# Mutating a nanobody against a DUF3263 protein

The target was a small, largely helical DUF3263 domain-containing protein from Nocardioidaceae.

Target sequence: MLSVRDHMTLRLASAHYRYPARREADVHELLAMSPTLFWRHVHTLLDSPAALAAYPREVNRLRRLREQRRGARRAT

Starting nanobody (VHH): QVQLVESGGGLVQPGGSLRLSCAASGFTLSDYVMNWYRQVPGQGLEWVTSIGRGGTTLYADSVKGRFTVSRDNPKSTVSLQMNSLKPEDTGVYYCMAMATSPGGSDHWGQGTQVTVSS

Co-folded model of the target and the binder:
Amino acid sequence: MLSVRDHMTLRLASAHYRYPARREADVHELLAMSPTLFWRHVHTLLDSPAALAAYPREVNRLRRLREQRRGARRAT
Amino acid sequence: QVQLVESGGGLVQPGGSLRLSCAASGFTLSDYVMNWYRQVPGQGLEWVTSIGRGGTTLYADSVKGRFTVSRDNPKSTVSLQMNSLKPEDTGVYYCMAMATSPGGSDHWGQGTQVTVSS
């Protein structure tokens, strides 16, 4: 079962932000998390069955972005 | 004594509107991120919306554009304006104050029933 903070985390990670600093400001205001802690928590949630069940489109999209970054680093 | 009390629920037809209110007592509302959750029959709790201490709002996709959350810190209240209501919005709506410091406690209300039906 997802906590309140888990729900907010997935919504903030999946939302469109033109500027990354704006997401960081919202994360600070809503979750009181540093960017490092926030993205660590996001990546933990992407492997959670409860998160996938609650936010299938968002989790699948974020998983694809994670794999693209891993692939891009390996290709260089 | 810490309390959150929701009110304003009721029976409404599809397409109708309701305004929920959440009154806080026994704590300083302005120190909290405020949340609305709903319990849909036969399902778990669903997060609906949040409003931060600085007024930043975040909405679930299912309610974005139809619901508006606001806070009035001097009156120690949070409101949820619900427009264009649908049968799937039926449920018990809970107000919740979320602590933003380590060791702080979250506070939950008792809920108010919203029923959207012909």
């Amino acid at each position: 079962m997802l906590s309140v903070r888990d729900h907010m985390t997935l919504r903030l990670a999946s939302a469109h932000y033109r500027y990354p600093a704006r997401r960081e400001a919202d994360v600070h205001e809503l979750l009181a998390m540093s960017p490092t802690l926030f993205w660590r928590h996001v990546h933990t949630l992407l492997d959670s069955p409860a998160a996938l069940a609650a936010y299938p489109r968002e989790v699948n999209r974020l998983r694809r972005l994670r794999e693209q970054r891993r692939g891009a680093r390996r290709a260089t | 004594q810490v309390q959150l009390v929701e009110s304003g629920g009721g029976l409404v037809q599809p397409g109708g509107s309701l305004r929920l209110s959440c009154a806080a007592s026994g704590f300083t509302l302005s120190d909290y991120v405020m949340n609305w959750y709903r319990q849909v029959p036969g399902q778990g709790l669903e997060w609906v919306t949040s409003i931060g201490r600085g007024g930043t709002t975040l909405y679930a996709d299912s309610v974005k554009g139809r619901f508006t959350v606001s806070r009035d810190n001097p009156k120690s209240t949070v409101s949820l304006q619900m427009n264009s209501l649908k049968p799937e919005d039926t449920g018990v709506y809970y107000c919740m104050a979320m602590a933003t410091s380590p060791g702080g406690s979250d506070h939950w209300g008792q809920g108010t029933q919203v029923t959207v039906s012909s």

The site centred on two helical stretches of the target, V4 to L12 and D26 to L31, with A32 in the adjoining loop. It mixed hydrophobic side chains (V4, M8, L12, L30) with charged ones (R5, R11, E29). Residues are numbered sequentially along each chain, without an antibody numbering scheme. None of these binders was made or assayed; all structures and binding effects were computed.

In the starting model, the binder's CDR2 backbone, from R53 to T56, hydrogen-bonded to target E29, while binder V33 and L58 lay against target L30. The framework set Y37 against target V4, W47 against target H7 and R11, and D61 in a salt bridge with that arginine. CDR3 covered target V4, R5 and M8. This design was the first lead, and every mutation below was in the binder.

## 1. D106S

In CDR3, D106 formed a salt bridge with target R5. Replacing it with serine was predicted to be harmless, though no improvement, and the starting design remained the current lead. S106 made no lasting contact with the target, which suggested that the salt bridge was worth little. Exposed ion pairs often barely repay the cost of shedding water.

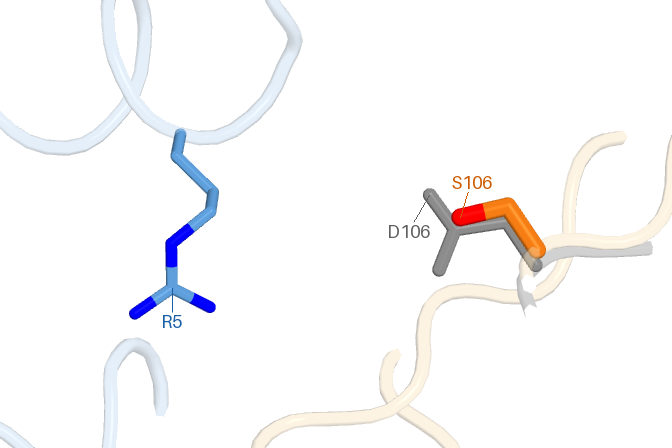
D106S beside target R5, with the old side chain in gray, the new one in orange and the target residue in blue. These views use one predicted model apiece and draw its polar contacts as dashes; the discussion ignores those that don't recur across predictions.

## 2. T56V, Y59F, M98K

In CDR2, T56 hydrogen-bonded to target E29 through both backbone and side chain, and Y59 grazed target R11. In CDR3, M98 rested against target V4, R5 and M8. With all three replaced, the modelled interaction got weaker, and the mutant was dropped.

V56 kept the backbone bond and touched target D26, E29 and L30, while F59 behaved much like tyrosine. K98 fell out of contact, and binder A99 lost its backbone hydrogen bond to target R5. A positive charge facing a partly hydrophobic patch beside an arginine was a plausible cause, although it was not tested alone.

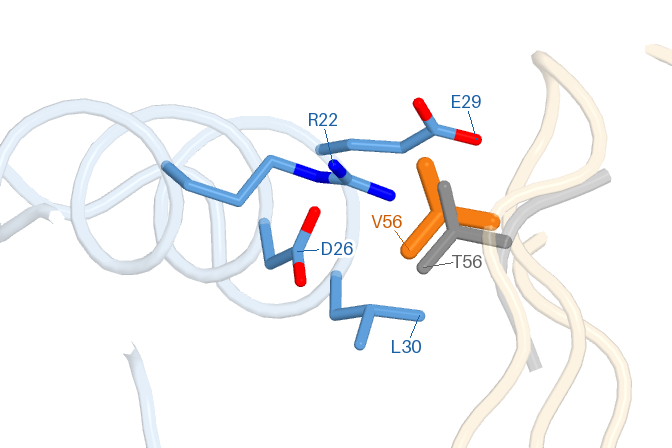
T56V with target R22, D26, E29 and L30.

## 3. D106W

Binder D106, the partner of target R5, next became tryptophan. Computed binding went down sharply, leaving the current lead in place. The nanobody could no longer be placed reliably on the target. Since serine had removed the same salt bridge harmlessly, the bulky aromatic ring was the likelier problem.

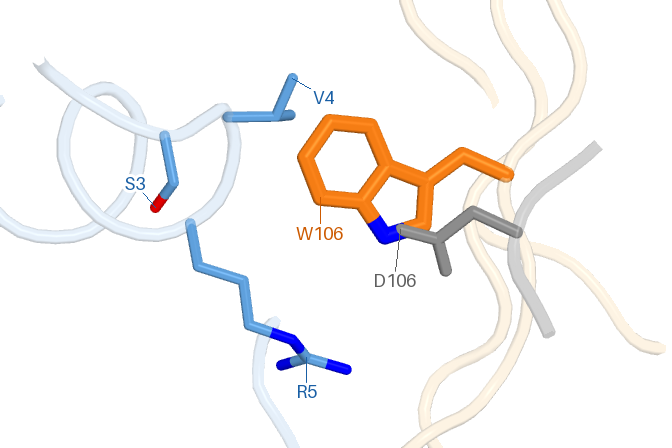
D106W with target S3, V4 and R5.

## 4. I51V, M96A, T100V

I51 in CDR2 and T100 in CDR3 only brushed target L30 and A32, respectively, whereas M96 in CDR3 sat against target V4. The combination was predicted to impair binding and was not kept. The binding geometry was too uncertain to assign new contacts. Shortening M96 may have uncovered target V4, but the other mutations could also have contributed.

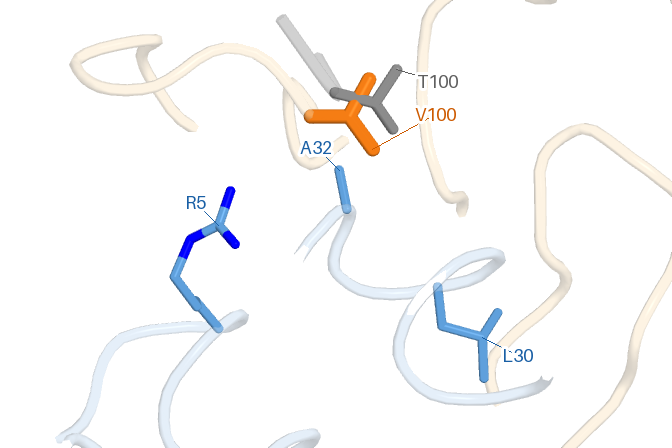
T100V with target R5, L30 and A32.

## 5. V33M, S50W, T56H

This mutant enlarged V33 in CDR1, which touched target L30, and two CDR2 residues: S50, just within reach of target M8, and T56, bonded to target E29. The modelled interaction got much weaker, so none was retained. No dependable complex emerged. The larger side chains may have crowded a closely fitting surface, with no way to apportion the blame.

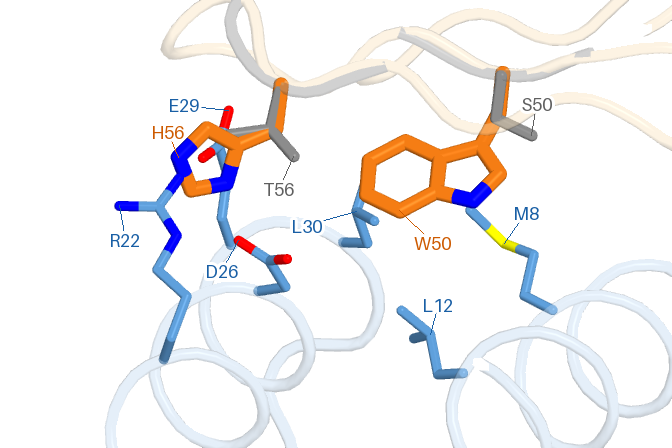
T56H and S50W, overlaid on the earlier design's pose, with target M8, L12, E29 and L30.

## 6. L58I, Y59I

Two CDR2 neighbours became isoleucine: L58, which contacted target L12 and L30, and Y59, at the fringe of target R11. Computed binding was essentially unchanged, and the current lead stood. I58 kept target L30 and exchanged L12 for M8, while I59 remained marginal. One hydrophobic contact appeared to substitute for another.

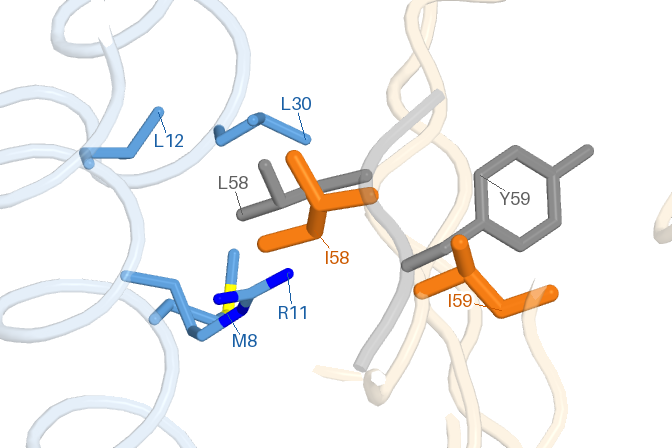
L58I and Y59I with target M8, R11, L12 and L30.

## 7. T56V, T100L

Two threonines became hydrophobic: T56, hydrogen-bonded to target E29, and T100, which scarcely reached target A32. The pair was predicted to improve binding, and this mutant became the current lead.

V56 gave up the side-chain hydrogen bond but preserved the backbone one, settling against target D26, E29 and L30. The longer L100 reached target L31 and A32. Added nonpolar contact probably outweighed the lost hydroxyl, although neither mutation could be credited separately.

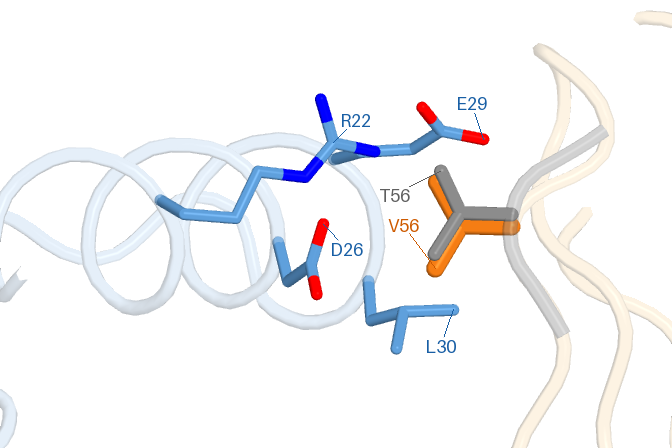
T56V among target R22, D26, E29 and L30.

## 8. S50N, V56Q

Amide side chains replaced binder S50, near target M8, and the new V56, which lay against target D26, E29 and L30. This was predicted to be very harmful, and both mutations were discarded. The model gave no trustworthy arrangement of the two chains. Both replacements were larger and polar, so crowding or unsatisfied hydrogen bonding could have been responsible.

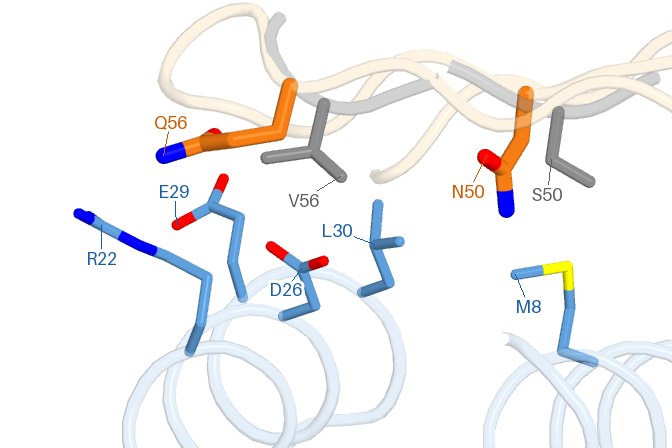
V56Q and S50N with target M8, D26, E29 and L30.

## 9. D106K

This mutation reversed the charge of binder D106, still paired with target R5. Computed binding went up, and K106 joined V56 and L100 in the current lead.

The lysine itself had no persistent target contact. Elsewhere, binder S50 closed onto target M8 and binder L58 onto target R11, while binder M98 left target M8. These shifts hinted at a small reseating but did not explain why lysine helped. Together with serine and tryptophan, it suggested a position that accepted polar residues and needed no salt bridge.

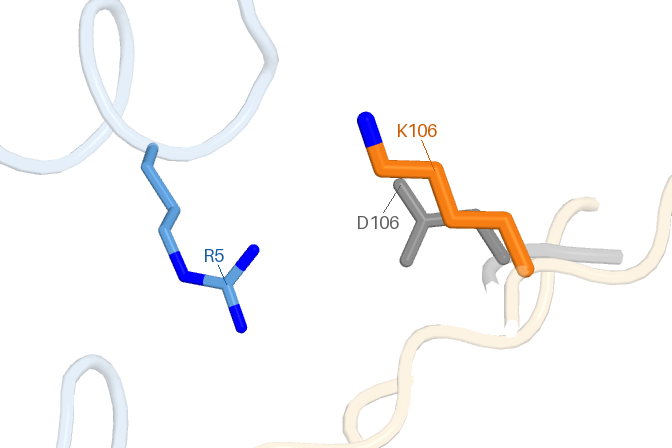
D106K with target R5.

## 10. V33W, S50Y

Aromatic rings replaced binder V33 and S50, which now touched target L30 and M8, respectively. The mutations were predicted to impair binding severely and were not carried forward. The binder's position became uncertain. As in mutant 5, enlarging both residues probably held it away from the target helices.

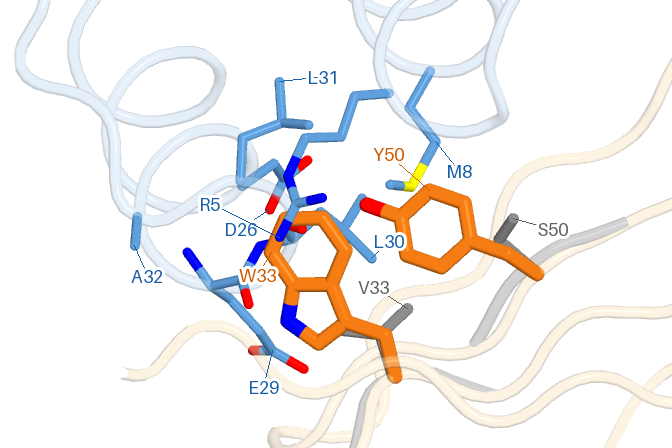
V33W and S50Y, superimposed on the earlier design's pose, with target R5, M8, E29 and L30.

## 11. S50T, A99L, L100F

Binder S50 contacted target M8; in CDR3, the A99 backbone bonded to target R5, and L100 covered target L31 and A32. When all three were enlarged, the modelled interaction became far weaker, and the current lead was retained. New contacts could not be read with confidence. Excess bulk was a reasonable guess, but the responsible position was unresolved.

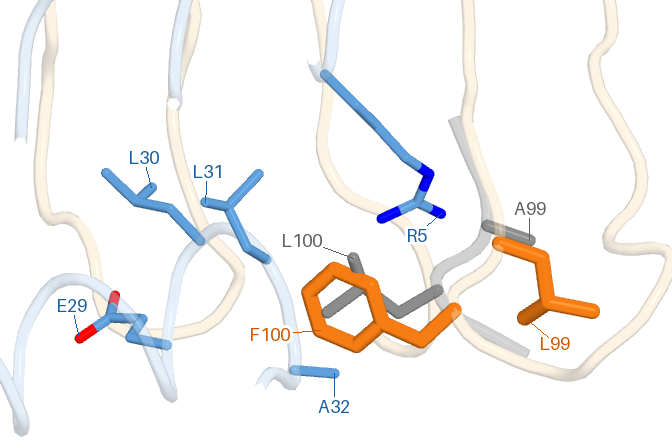
L100F and A99L with target R5, L30, L31 and A32.

## 12. G54R, G104D, S105K

G54 in CDR2 made a backbone hydrogen bond to target E29, whereas G104 and S105 in CDR3 had no regular partner on the target. Placing charges at all three was predicted to be helpful, and the mutant became the current lead.

R54 kept the backbone bond and added a salt bridge to target E29. D104 lay against target R5 and paired with its charge, while K105 stayed out of contact. Binder M98 and A99 let go of target R5, binder L100 extended to target L30, and binder K64 sat near the similarly charged target R11. The new ion pairs plausibly outweighed the costs, though their separate contributions were unknown.

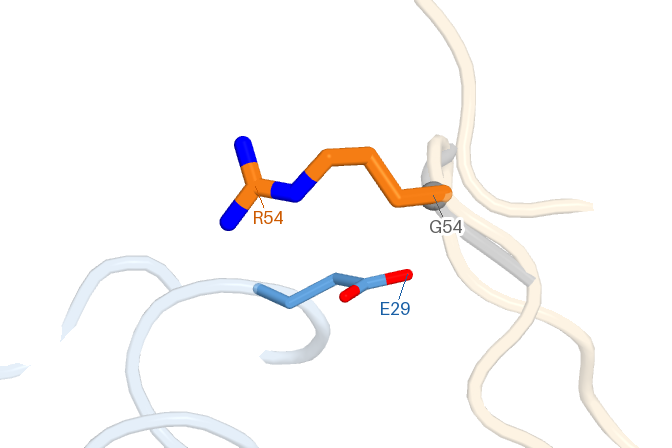
G54R with target E29.

## 13. L100Y

Binder L100, spanning target L30, L31 and A32, was changed to tyrosine. Computed binding fell steeply, so leucine stayed. Y100 kept those contacts, reached target R5 and hydrogen-bonded to the backbone of target L30, but binder D104 no longer nestled against R5. The ring may have intruded on that pairing or fitted the patch less well than leucine. A wider set of contacts did not mean better predicted binding.

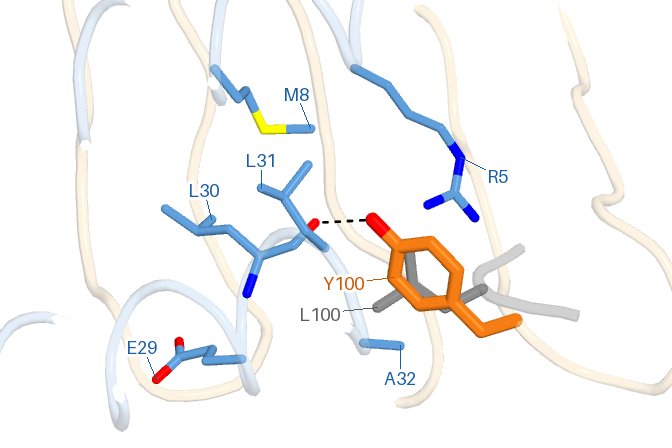
L100Y with target R5, M8, L30, L31 and A32.

## 14. S50R, L100N, D104N

These mutations altered binder S50 beside target M8, binder L100 on target L30 to A32, and binder D104 in its salt bridge with target R5. Together they were predicted to be highly damaging to binding and were rejected. The complex was poorly defined. A large charged residue beside methionine, a polar one on the hydrophobic patch and the neutralized acid could each have contributed.

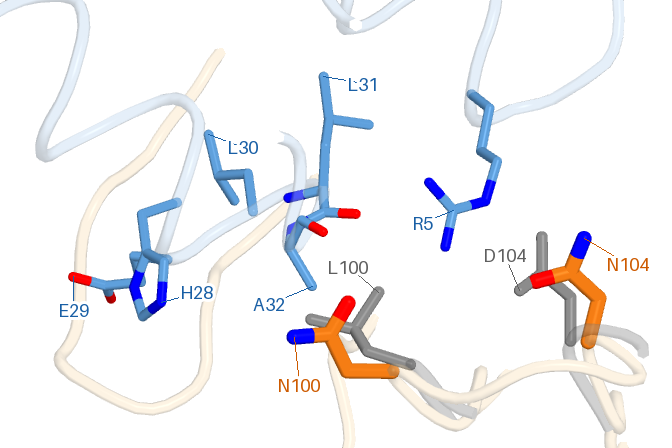
L100N and D104N, overlaid on the earlier design's pose, with target R5, L30, L31 and A32.

## 15. Y59D, L100F

In the current lead, Y59 made a backbone hydrogen bond to target R11, and L100 touched target L30, L31 and A32. Replacing both made the modelled interaction much weaker, and neither mutation was kept.

D59 disengaged, and F100 shifted to target R5, M8 and L31. Binder W47 lost target H7, binder S50 lost target M8, and binder K64 moved away from target R11. Such scattered changes suggested that the whole binder had shifted. The result echoed tyrosine at position 100, although Y59D might have been equally responsible.

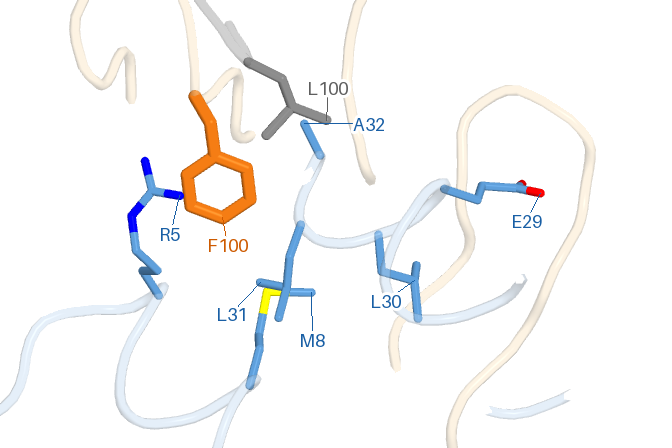
L100F with target R5, M8, L30, L31 and A32.

## 16. N35S, G52S

Serine replaced N35 in CDR1, which skimmed target V4, and G52 in CDR2, which lightly touched target E29 and L30. Computed binding went down by a wide margin, and the current lead was unchanged.

S35 remained peripheral. S52 pressed against target E29 and L30 and hydrogen-bonded to the glutamate, but binder R53 and G55 lost their backbone bonds to it, and binder V33 lost target L30. Even a small side chain at position 52 seemed to disturb the loop's grip, although N35S was not ruled out.

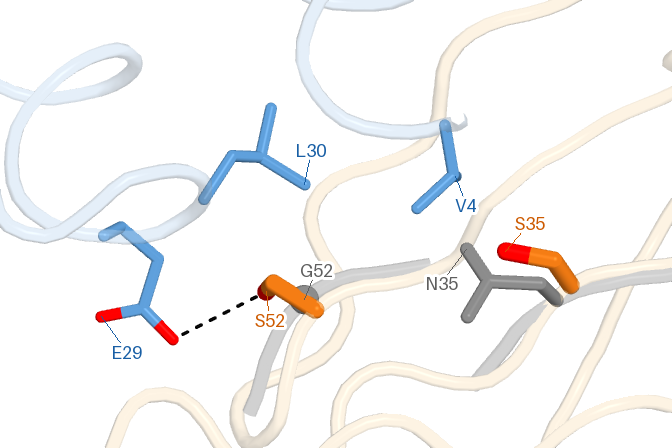
G52S and N35S with target V4, E29 and L30.

## The resulting design and what the target favored

The best design was mutant 12, carrying G54R, T56V, T100L, G104D, S105K and D106K. Its interface was modelled with confidence, and its predicted binding was far better than that of the starting nanobody.

Final sequence: QVQLVESGGGLVQPGGSLRLSCAASGFTLSDYVMNWYRQVPGQGLEWVTSIGRRGVTLYADSVKGRFTVSRDNPKSTVSLQMNSLKPEDTGVYYCMAMALSPGDKKHWGQGTQVTVSS

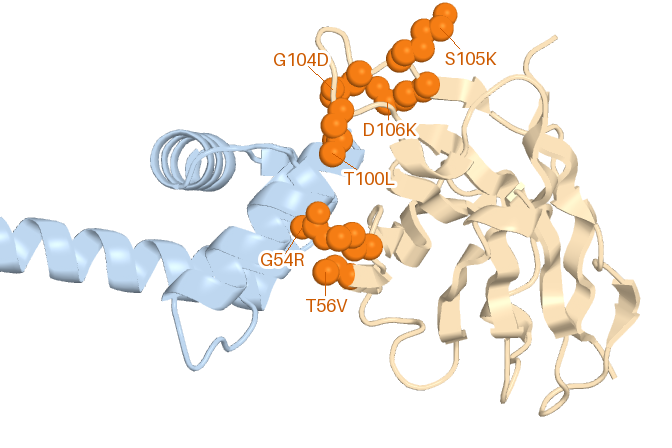
The whole final complex, with the target in pale blue, the binder in pale orange and the side chains changed from the start as orange spheres.

The predictions favored a CDR2 backbone that held target E29 through binder residues 53 to 56, with glycine retained at 52. Around it, medium-sized aliphatic side chains at binder positions 33, 56, 58 and 100 covered target L30 and its surroundings, with leucine or isoleucine acceptable at 58. The small binder S50 met target M8, binder Y37, M96 and M98 covered target V4, and binder W47 and D61 held target R11, although these framework residues were never varied.

The favored charges, introduced together, were a binder arginine at 54 facing target E29 and an aspartate at 104 facing target R5. At binder position 106, lysine was preferred despite lacking a steady contact.

The predictions argued against tryptophan at binder position 106 and aromatic rings at 100. Less certainly, because the mutations came in combinations, they disfavored larger residues at 33, 50 and 52, and shortening M96 or charging M98. Overall, they favored a close hydrophobic fit and complementary charges that left the backbone bonds to target E29 intact.